# Nanobody substitutions against a viral YqeY-like protein

Target, a viral YqeY-like protein: MIREKIDNLIKQAMLDKDQPRTEVLRAIKNEFLVYQTAKNAKPLDDAAEIAILNKMMKQRKDSAEQYKQAGRLDLESNEIYEISFISTFLPRKATVEDIENALFEVMLEKGWASIKSGPQIPKKCMGEAIKAAKEKLSNVDGKELSDIVKTYLE

Starting nanobody, numbered sequentially along the chain: QVQLQESGGGLVQAGGSLRLSCAASGSISSIAFTGWYRQAPGKQRELLASISNDDLTSYADSVKDRFTISRDNAKNTVYLQINSLKPEDTAVYYCNSDFNEGPGVLDGYWGQGTQVTVSS

Here is the predicted structure of the unmutated complex.
Amino acid sequence: MIREKIDNLIKQAMLDKDQPRTEVLRAIKNEFLVYQTAKNAKPLDDAAEIAILNKMMKQRKDSAEQYKQAGRLDLESNEIYEISFISTFLPRKATVEDIENALFEVMLEKGWASIKSGPQIPKKCMGEAIKAAKEKLSNVDGKELSDIVKTYLE
Amino acid sequence: QVQLQESGGGLVQAGGSLRLSCAASGSISSIAFTGWYRQAPGKQRELLASISNDDLTSYADSVKDRFTISRDNAKNTVYLQINSLKPEDTAVYYCNSDFNEGPGVLDGYWGQGTQVTVSS
């Protein structure tokens, strides 16, 4: 996925003299290197790339909040730029609508829907619902998915 | 070819409000990140507010209690609500939007600007 392209992407960003883009690309490469050289490292596969990129985005959200509290709009906006840039490597994050649509498909497949009462998930089936919905979504926040599933429990 | 068009500016009395729009055309890509800027005559362009496609917002301290940035993905449009306007808010207001054109590609574009004039 990205690991095969990262050196070319950095080279192109440097040729374009796009320093902000170069810096975030180098940060991505560095995180991949840290992962690959860790003690007992597992192979850097597509799932590991996605996990690393999501972690990097979360770290930048935390930094942006700190810069906001410090009144540093310039630094806050740079963190937000990096979040937007990193997200270009990810499948589009599932929206609430995407999650609900996937969940409604699961409810129909499992027979948890009723014309009279609307969709209702048996409480014992929460984990099954989360797993099934997650399989229909390419990029979803686990907490957001869990929270939405809870709103449809019996 | 991507184009951004600001609208919603005009002449308004102090204390008034305007809603500025930044509408994108010519791209099938959605807006990934937008900054609203302003430039008064003889001054540097200054960043006022920004918003990501995940609704993460930021504001300059000078405007954070009066300005609100928002977006409508269905219309590919970003808004800046500007309230309690003062004569010192008189400026040309610009949007700058980045579009996700593929992995590792954010392409940025500027709008033409919309004039806001606040009379005392």
């Amino acid at each position: 996925m990205i690991r095969e392209k990262i050196d070319n992407l950095i080279k192109q960003a440097m040729l374009d003299k796009d320093q902000p883009r170069t810096e975030v690309l180098r940060a991505i490469k560095n995180e991949f290197l840290v992962y690959q050289t860790a003690k007992n490292a597992k192979p850097l596969d597509d799932a590991a790339e996605i996990a690393i990129l999501n972690k990097m985005m979360k770290q930048r959200k935390d930094s942006a909040e700190q810069y906001k509290q410090a009144g540093r709009l310039d630094l806050e906006s740079n963190e937000i730029y990096e979040i937007s840039f990193i997200s270009t490597f990810l499948p589009r994050k599932a929206t609430v609508e995407d999650i609900e649509n996937a969940l409604f498909e699961v409810m129909l497949e499992k027979g948890w829907a009723s014309i009279k009462s609307g969709p209702q998930i048996p409480k014992k089936c929460m984990g099954e619902a989360i797993k099934a919905a997650k399989e229909k979504l390419s990029n979803v926040d686990g907490k957001e998915l869990s929270d939405i599933v809870k709103t449809y429990l019996e | 070819q991507v184009q951004l068009q600001e609208s919603g500016g005009g002449l308004v009395q102090a204390g008034g409000s305007l809603r500025l729009s930044c509408a994108a055309s010519g791209s099938i890509s959605s807006i990934a990140f937008t900054g609203w800027y302003r430039q008064a005559p003889g001054k540097q362009r200054e960043l006022l507010a920004s918003i990501s496609n995940d609704d993460l917002t930021s504001y300059a301290d000078s405007v954070k209690d009066r300005f609100t940035i928002s977006r409508d993905n269905a219309k590919n449009t970003v808004y800046l609500q500007i309230n309690s306007l003062k004569p010192e808010d008189t400026a040309v207001y610009y949007c700058n939007s980045d579009f996700n054109e593929g992995p590792g590609v954010l392409d940025g574009y500027w709008g033409q600007g919309t004039q806001v004039t606040v009379s005392s």

All structures and binding effects described here are computed predictions, not measurements.

## Serine in place of Val105

Q: Val105, in the binder's CDR3 loop, only grazes target Phe85 and Thr88. What does a polar serine do here?

A: Predicted affinity is essentially unchanged, and the starting design remains the parent. Serine stays peripheral, while binder Leu106 gains a backbone hydrogen bond and Asp107 a salt bridge, both with target Arg21, for no apparent net benefit.

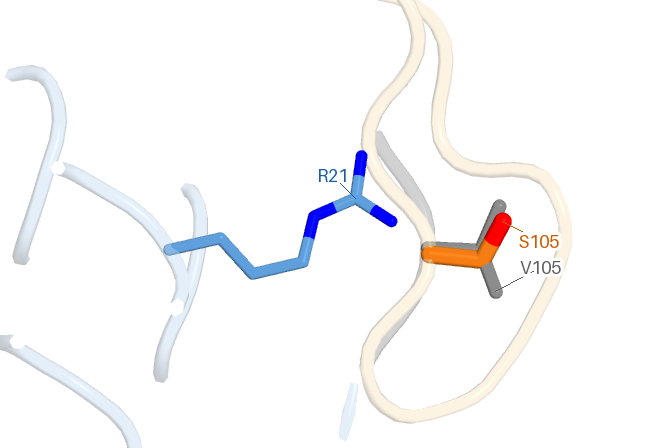
Serine in place of Val105 near target Arg21, with the old side chain gray, the new one orange and the target blue. Only one of the repeated predictions is pictured each time, with dashes for its possible hydrogen bonds; the text goes by what most predictions agree on, which may be fewer bonds.

## Arginine in place of Ser50

Q: The binder's Ser50, in CDR2, lightly touches target Ser77 and Ile80. How does a long, charged arginine fare?

A: The mutant scores below the parent and is dropped. Its placement on the target is uncertain, possibly because arginine lacks room.

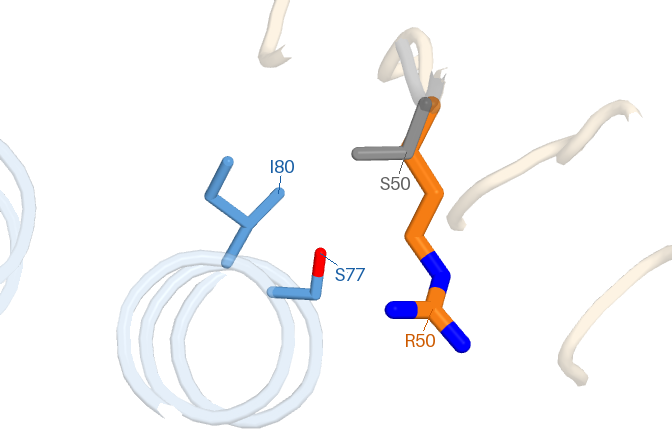
Arginine in place of Ser50, overlaid on the parent's pose, with target Ser77 and Ile80.

## Threonine in place of Ser58, asparagine in place of Gly104

Q: Binder Ser58 (CDR2) rests against target Glu76 and hydrogen-bonds to Ser77, while the backbone of binder Gly104 (CDR3) hydrogen-bonds to target Thr88. What if they become threonine and asparagine?

A: Predicted affinity falls sharply, so the parent stays. No reliable binding arrangement emerges, and either substitution could be responsible.

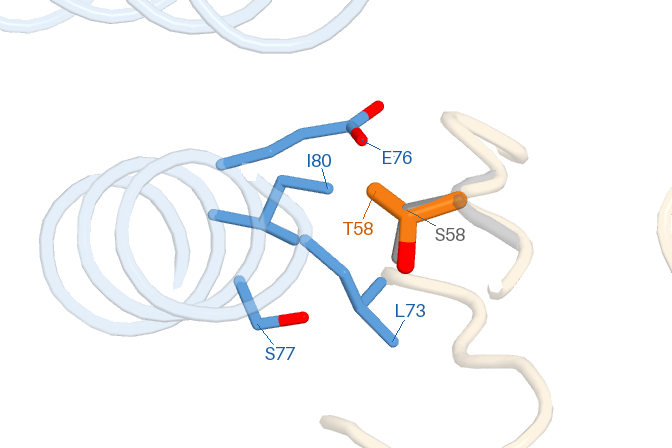
Threonine in place of Ser58, overlaid on the parent's pose, with target Leu73, Glu76, Ser77 and Ile80.

## Glycine in place of Ser50, arginine in place of Gly102

Q: Binder Ser50 skims target Ser77 and Ile80, and Gly102 in CDR3 skims target Thr88. What follows from trimming one to glycine and extending the other to arginine?

A: The pair is strongly disfavored by the calculation and discarded. The modelled complex is too uncertain to explain why.

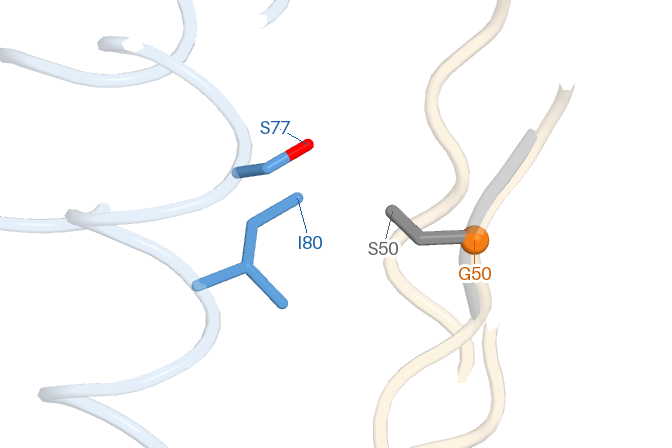
Glycine in place of Ser50, overlaid on the parent's pose, with target Ser77 and Ile80.

## Phenylalanine in place of Gly104, isoleucine in place of Leu106

Q: Binder Gly104 hydrogen-bonds to target Thr88, and its CDR3 neighbor Leu106 lies across target Tyr81, Ser84, Phe85 and Thr88. How do phenylalanine and isoleucine compare?

A: This mutant is predicted to bind far more weakly and is set aside. It has no dependable placement. The ring may crowd the loop, or isoleucine's branching may suit the target helix poorly.

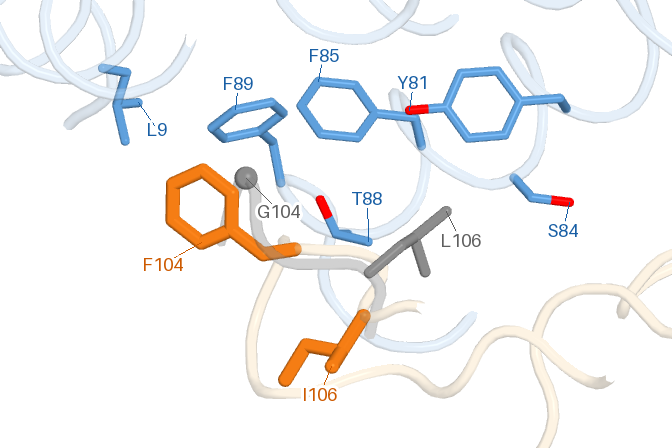
Phenylalanine and isoleucine in place of Gly104 and Leu106, overlaid on the parent's pose, with target Leu9, Tyr81, Ser84, Phe85, Thr88 and Phe89.

## Tryptophan in place of Tyr59

Q: Binder Tyr59, in CDR2, brushes target Leu73 and Glu76. Does tryptophan's larger ring matter?

A: The substitution is predicted to be neutral and is not kept. Tryptophan leans on target Lys68, but binder Leu56 loses its packing against target Ile80, perhaps an even trade.

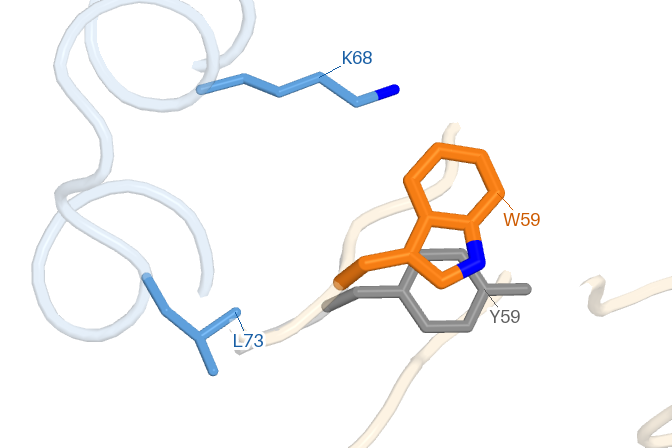
Tryptophan in place of Tyr59, with target Lys68 and Leu73.

## Isoleucine in place of Ser58

Q: Binder Ser58 contacts target Glu76 and hydrogen-bonds to Ser77. What happens with a hydrophobic isoleucine?

A: Predicted affinity falls steeply, and serine stays. The new contacts cannot be trusted, but isoleucine adds bulk and removes a hydroxyl, suggesting that this spot suits a small polar residue.

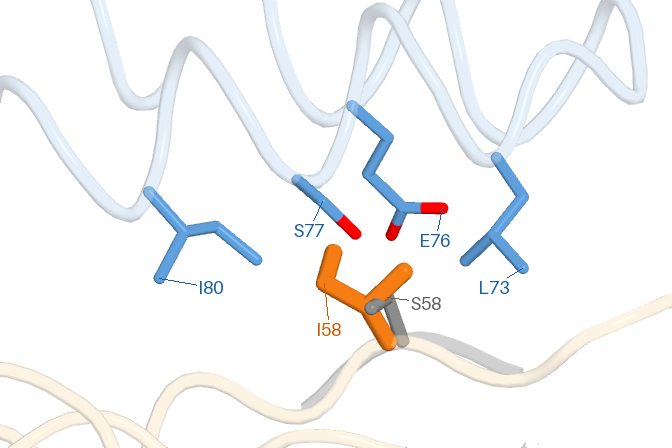
Isoleucine in place of Ser58, overlaid on the parent's pose, with target Leu73, Glu76, Ser77 and Ile80.

## Glycine in place of Leu56, asparagine in place of Ser58

Q: In the binder's CDR2, Leu56 sits against target Ile80, and Ser58 meets target Glu76 and Ser77. What do glycine and asparagine do together?

A: They score far below the parent and are dropped. The binding geometry is unresolved. Losing leucine's packing may contribute, though every mutant replacing Ser58 has fared badly.

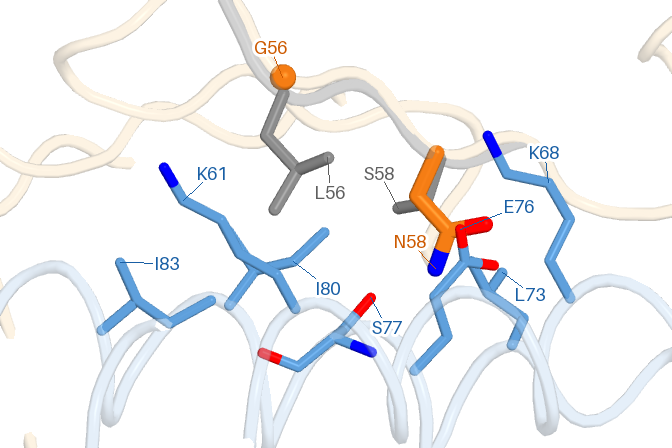
Glycine and asparagine in place of Leu56 and Ser58, overlaid on the parent's pose, with target Lys61, Lys68, Leu73, Glu76, Ser77, Ile80 and Ile83.

## Phenylalanine in place of Tyr59, asparagine in place of Asp107

Q: Binder Tyr59 grazes target Leu73 and Glu76, while Asp107 in CDR3 makes no lasting target contact. What comes of removing a hydroxyl with phenylalanine and a charge with asparagine?

A: Predicted affinity rises, and this mutant becomes the parent. Phe59 only brushes target Leu73 and Asn107 has no stable target partner, so the contacts do not explain the gain.

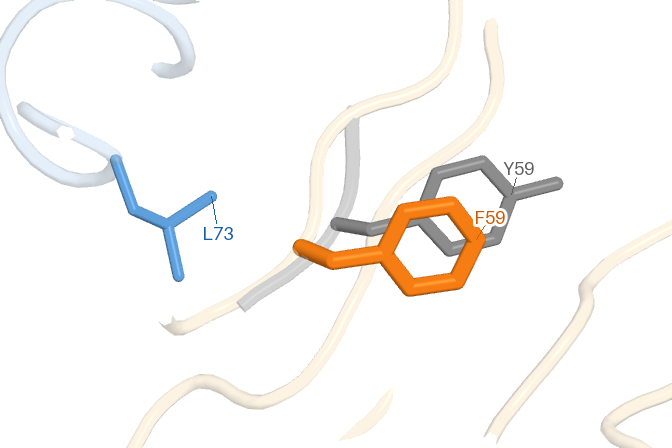
Phenylalanine in place of Tyr59, with target Leu73.

## Tryptophan in place of Gly104

Q: Binder Gly104 holds target Thr88 through a backbone hydrogen bond. What does adding tryptophan's side chain do?

A: The mutant is predicted to bind more weakly and is not kept. Tryptophan meets target Met1, Ile50, Phe89 and Pro91, but the nanobody docks differently, probably because the ring cannot fit the original arrangement.

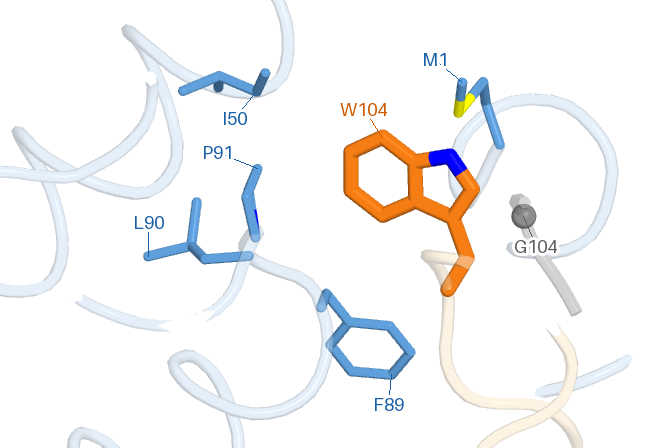
Tryptophan in place of Gly104, the parent overlaid on the new pose, with target Met1, Ile50, Phe89, Leu90 and Pro91.

## Tyrosine in place of Thr57, leucine in place of Pro103

Q: The backbone of binder Thr57 (CDR2) hydrogen-bonds to target Lys68, and binder Pro103 (CDR3) rests on target Phe89. How do tyrosine and leucine fare?

A: The pair is predicted to be deleterious, so the parent stands. The nanobody shifts, bringing its Phe33 against target Ser84, while Tyr57 merely skims target Ile80 and Leu103 target Met1. Losing both original contacts plausibly outweighs the new one.

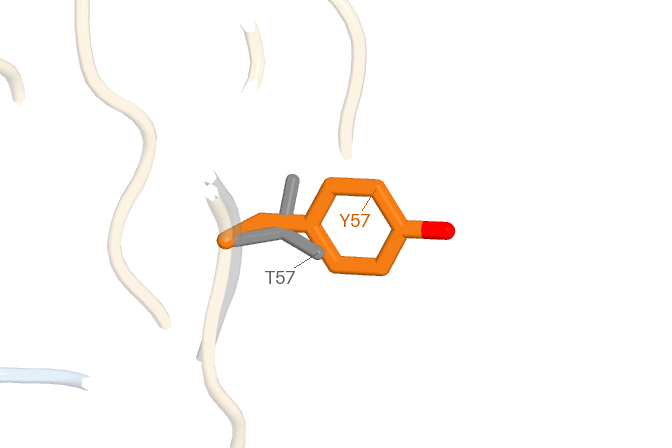
Tyrosine in place of Thr57, the parent overlaid on the new pose, with no target residue close enough to draw.

## Asparagine in place of Asp98

Q: Binder Asp98, in CDR3, lies just within reach of target Tyr81. What changes with uncharged asparagine?

A: This substitution is predicted to be beneficial and joins the parent. Asn98 makes no persistent target contact, but binder Phe33 now also presses against target Tyr81 and Ser84. Removing the charge may let that aromatic patch settle closer.

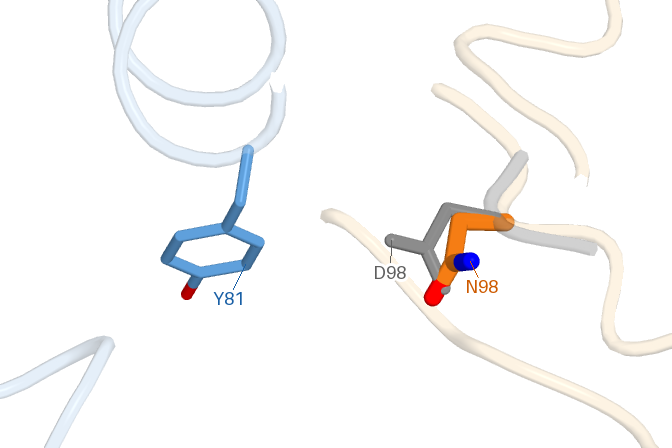
Asparagine in place of Asp98, with target Tyr81.

## Glutamate in place of Phe33, serine in place of Pro103

Q: Binder Phe33, in CDR1, covers target Ile80, Tyr81 and Ser84, and binder Pro103 meets target Phe89. What if they become glutamate and serine?

A: The calculation strongly disfavors the pair, and neither is kept. Ser103 forms a backbone-to-backbone hydrogen bond with target Thr88, but Glu33 hardly reaches the ring's former partners. A carboxylate likely suits this largely nonpolar patch poorly, although losing proline may also matter.

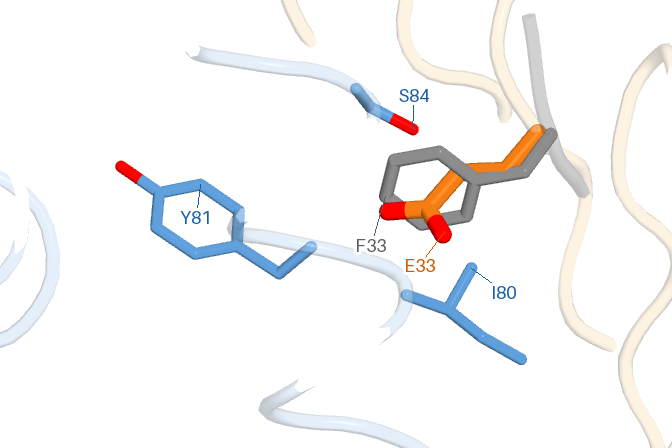
Glutamate in place of Phe33, the parent overlaid on the new pose, with target Ile80, Tyr81 and Ser84.

## Leucine in place of Asn100, isoleucine in place of Val105

Q: In the binder's CDR3, Asn100 sits against target Thr88, and Val105 grazes target Phe85 and Thr88. Do the more hydrophobic leucine and isoleucine make a difference?

A: The mutant scores about level with the parent, which stays. Leu100 lightly touches target Ser84, Ser87 and Thr88, Ile105 mirrors valine, and binder Ser58 loses its packing against target Glu76. Little of the added surface seems to be buried.

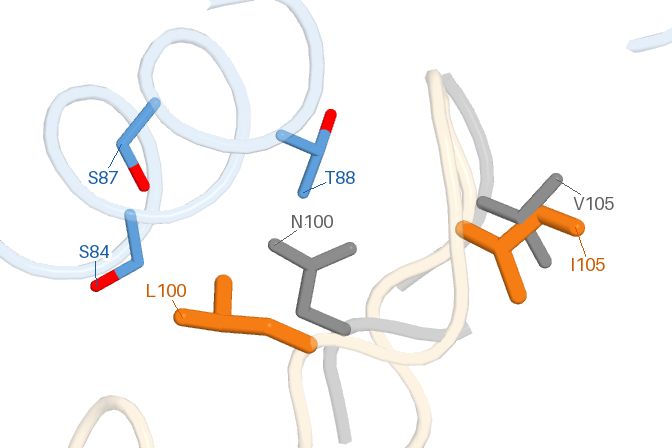
Leucine and isoleucine in place of Asn100 and Val105, with target Ser84, Ser87 and Thr88.

## Aspartate in place of Ala32, threonine in place of Ser50

Q: Binder Ala32, in CDR1, brushes target Ser84, as binder Ser50 does target Ile80. What do aspartate and threonine bring?

A: Predicted affinity falls a long way, and both are discarded. The nanobody adopts another pose, with Thr50 against target Tyr81 and Asp32 faintly touching target Thr88 and Arg92. Either the charge or the bulk could upset the original fit.

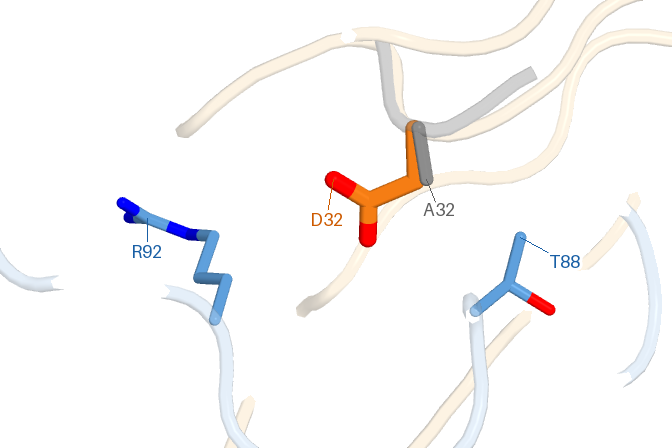
Aspartate in place of Ala32, the parent overlaid on the new pose, with target Thr88 and Arg92.

## Alanine in place of Asp54, phenylalanine in place of Val105

Q: Binder Asp54, in CDR2, forms a salt bridge with target Lys61, while binder Val105 skims target Phe85 and Thr88. How do alanine and phenylalanine compare?

A: They score below the parent and are dropped. Phe105 settles against target Leu9 and Arg21, but the salt bridge disappears and binder Phe33 loses its packing against target Ser84. Those losses probably outweigh the gain.

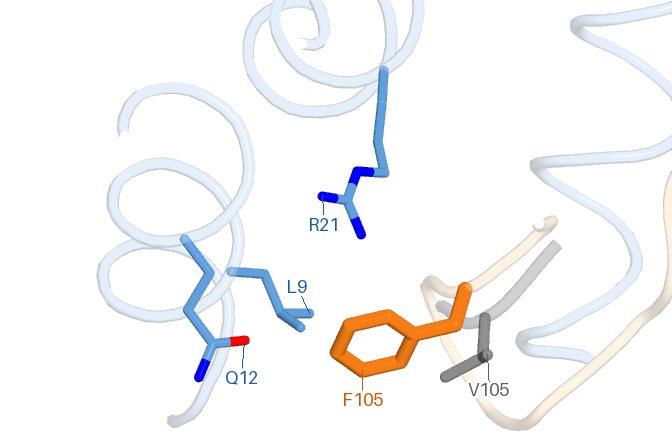
Phenylalanine in place of Val105, with target Leu9, Gln12 and Arg21.

## Tyrosine in place of Leu56, alanine in place of Gly104

Q: Binder Leu56 leans on target Ile80, and binder Gly104 hydrogen-bonds to target Thr88. What happens when they grow to tyrosine and alanine?

A: The mutant is predicted to bind more tightly and becomes the parent. Tyr56 lies against target Lys68, Glu76 and Ile80, hydrogen-bonding to Glu76 and the backbone of Ala64. Ala104 keeps the backbone bond and nestles against target Leu9, Phe85 and Phe89, though binder Ser58 loses packing against target Glu76. Both substitutions plausibly fill unused space, but their contributions cannot be separated.

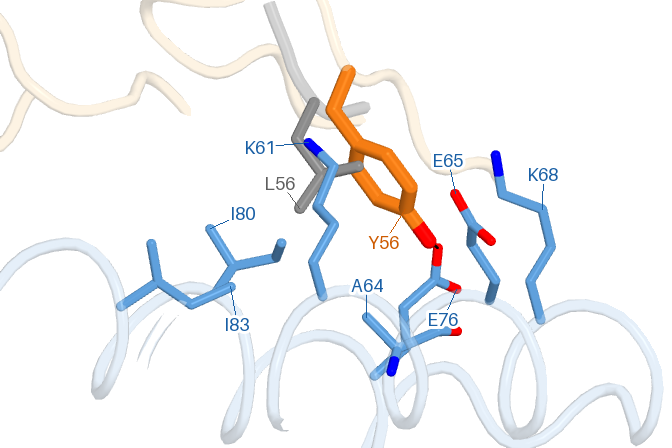
Tyrosine in place of Leu56, with target Lys61, Ala64, Glu65, Lys68, Glu76, Ile80 and Ile83.

## Arginine in place of Pro103

Q: Binder Pro103 rests on the ring of target Phe89. What does arginine do there?

A: It is predicted to be strongly deleterious, so proline stays. No trustworthy complex emerges. A flexible, charged residue may sacrifice both the nonpolar contact and the loop's shape.

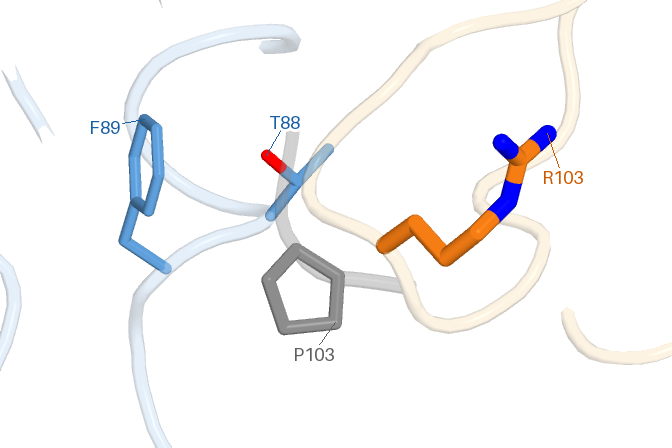
Arginine in place of Pro103, overlaid on the parent's pose, with target Thr88 and Phe89.

## What this target wants from a binder

The best design carries Tyr56, Phe59, Asn98, Ala104 and Asn107. It scores far above the starting nanobody, with a confidently predicted interface.

Final nanobody: QVQLQESGGGLVQAGGSLRLSCAASGSISSIAFTGWYRQAPGKQRELLASISNDDYTSFADSVKDRFTISRDNAKNTVYLQINSLKPEDTAVYYCNSNFNEGPAVLNGYWGQGTQVTVSS

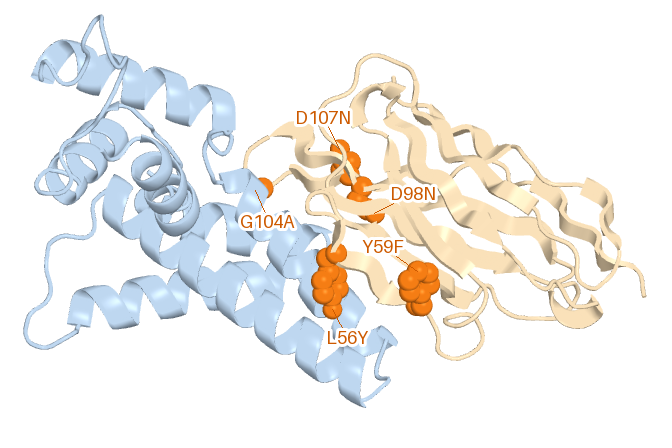
The final complex, with the target pale blue, the binder pale orange and the substituted side chains as orange spheres.

The predictions favor nonpolar cover along the target's helical surface. Binder Phe33 lies on target Ile80, Tyr81 and Ser84, binder Leu106 on target Tyr81, Ser84 and Phe85, and framework Leu47 on target Leu73. Near target Thr88 and Phe89, they favor a compact CDR3 tip, with proline at 103 and a small residue such as alanine at 104.

In CDR2, the favored design combines packing with polar bonds. Asp54 pairs with target Lys61, the Thr57 backbone bonds to target Lys68, and both aromatic Tyr56 and small Ser58 hydrogen-bond to target Glu76. In CDR3, neutral asparagine is preferred to aspartate at 98, while 100 and 105 tolerate some variation.

The calculation disfavors larger residues at binder position 58, big rings at 104 and arginine at 50 or 103. Judging from paired substitutions only, it also argues against putting a charge at 33 or giving up the Asp54 salt bridge.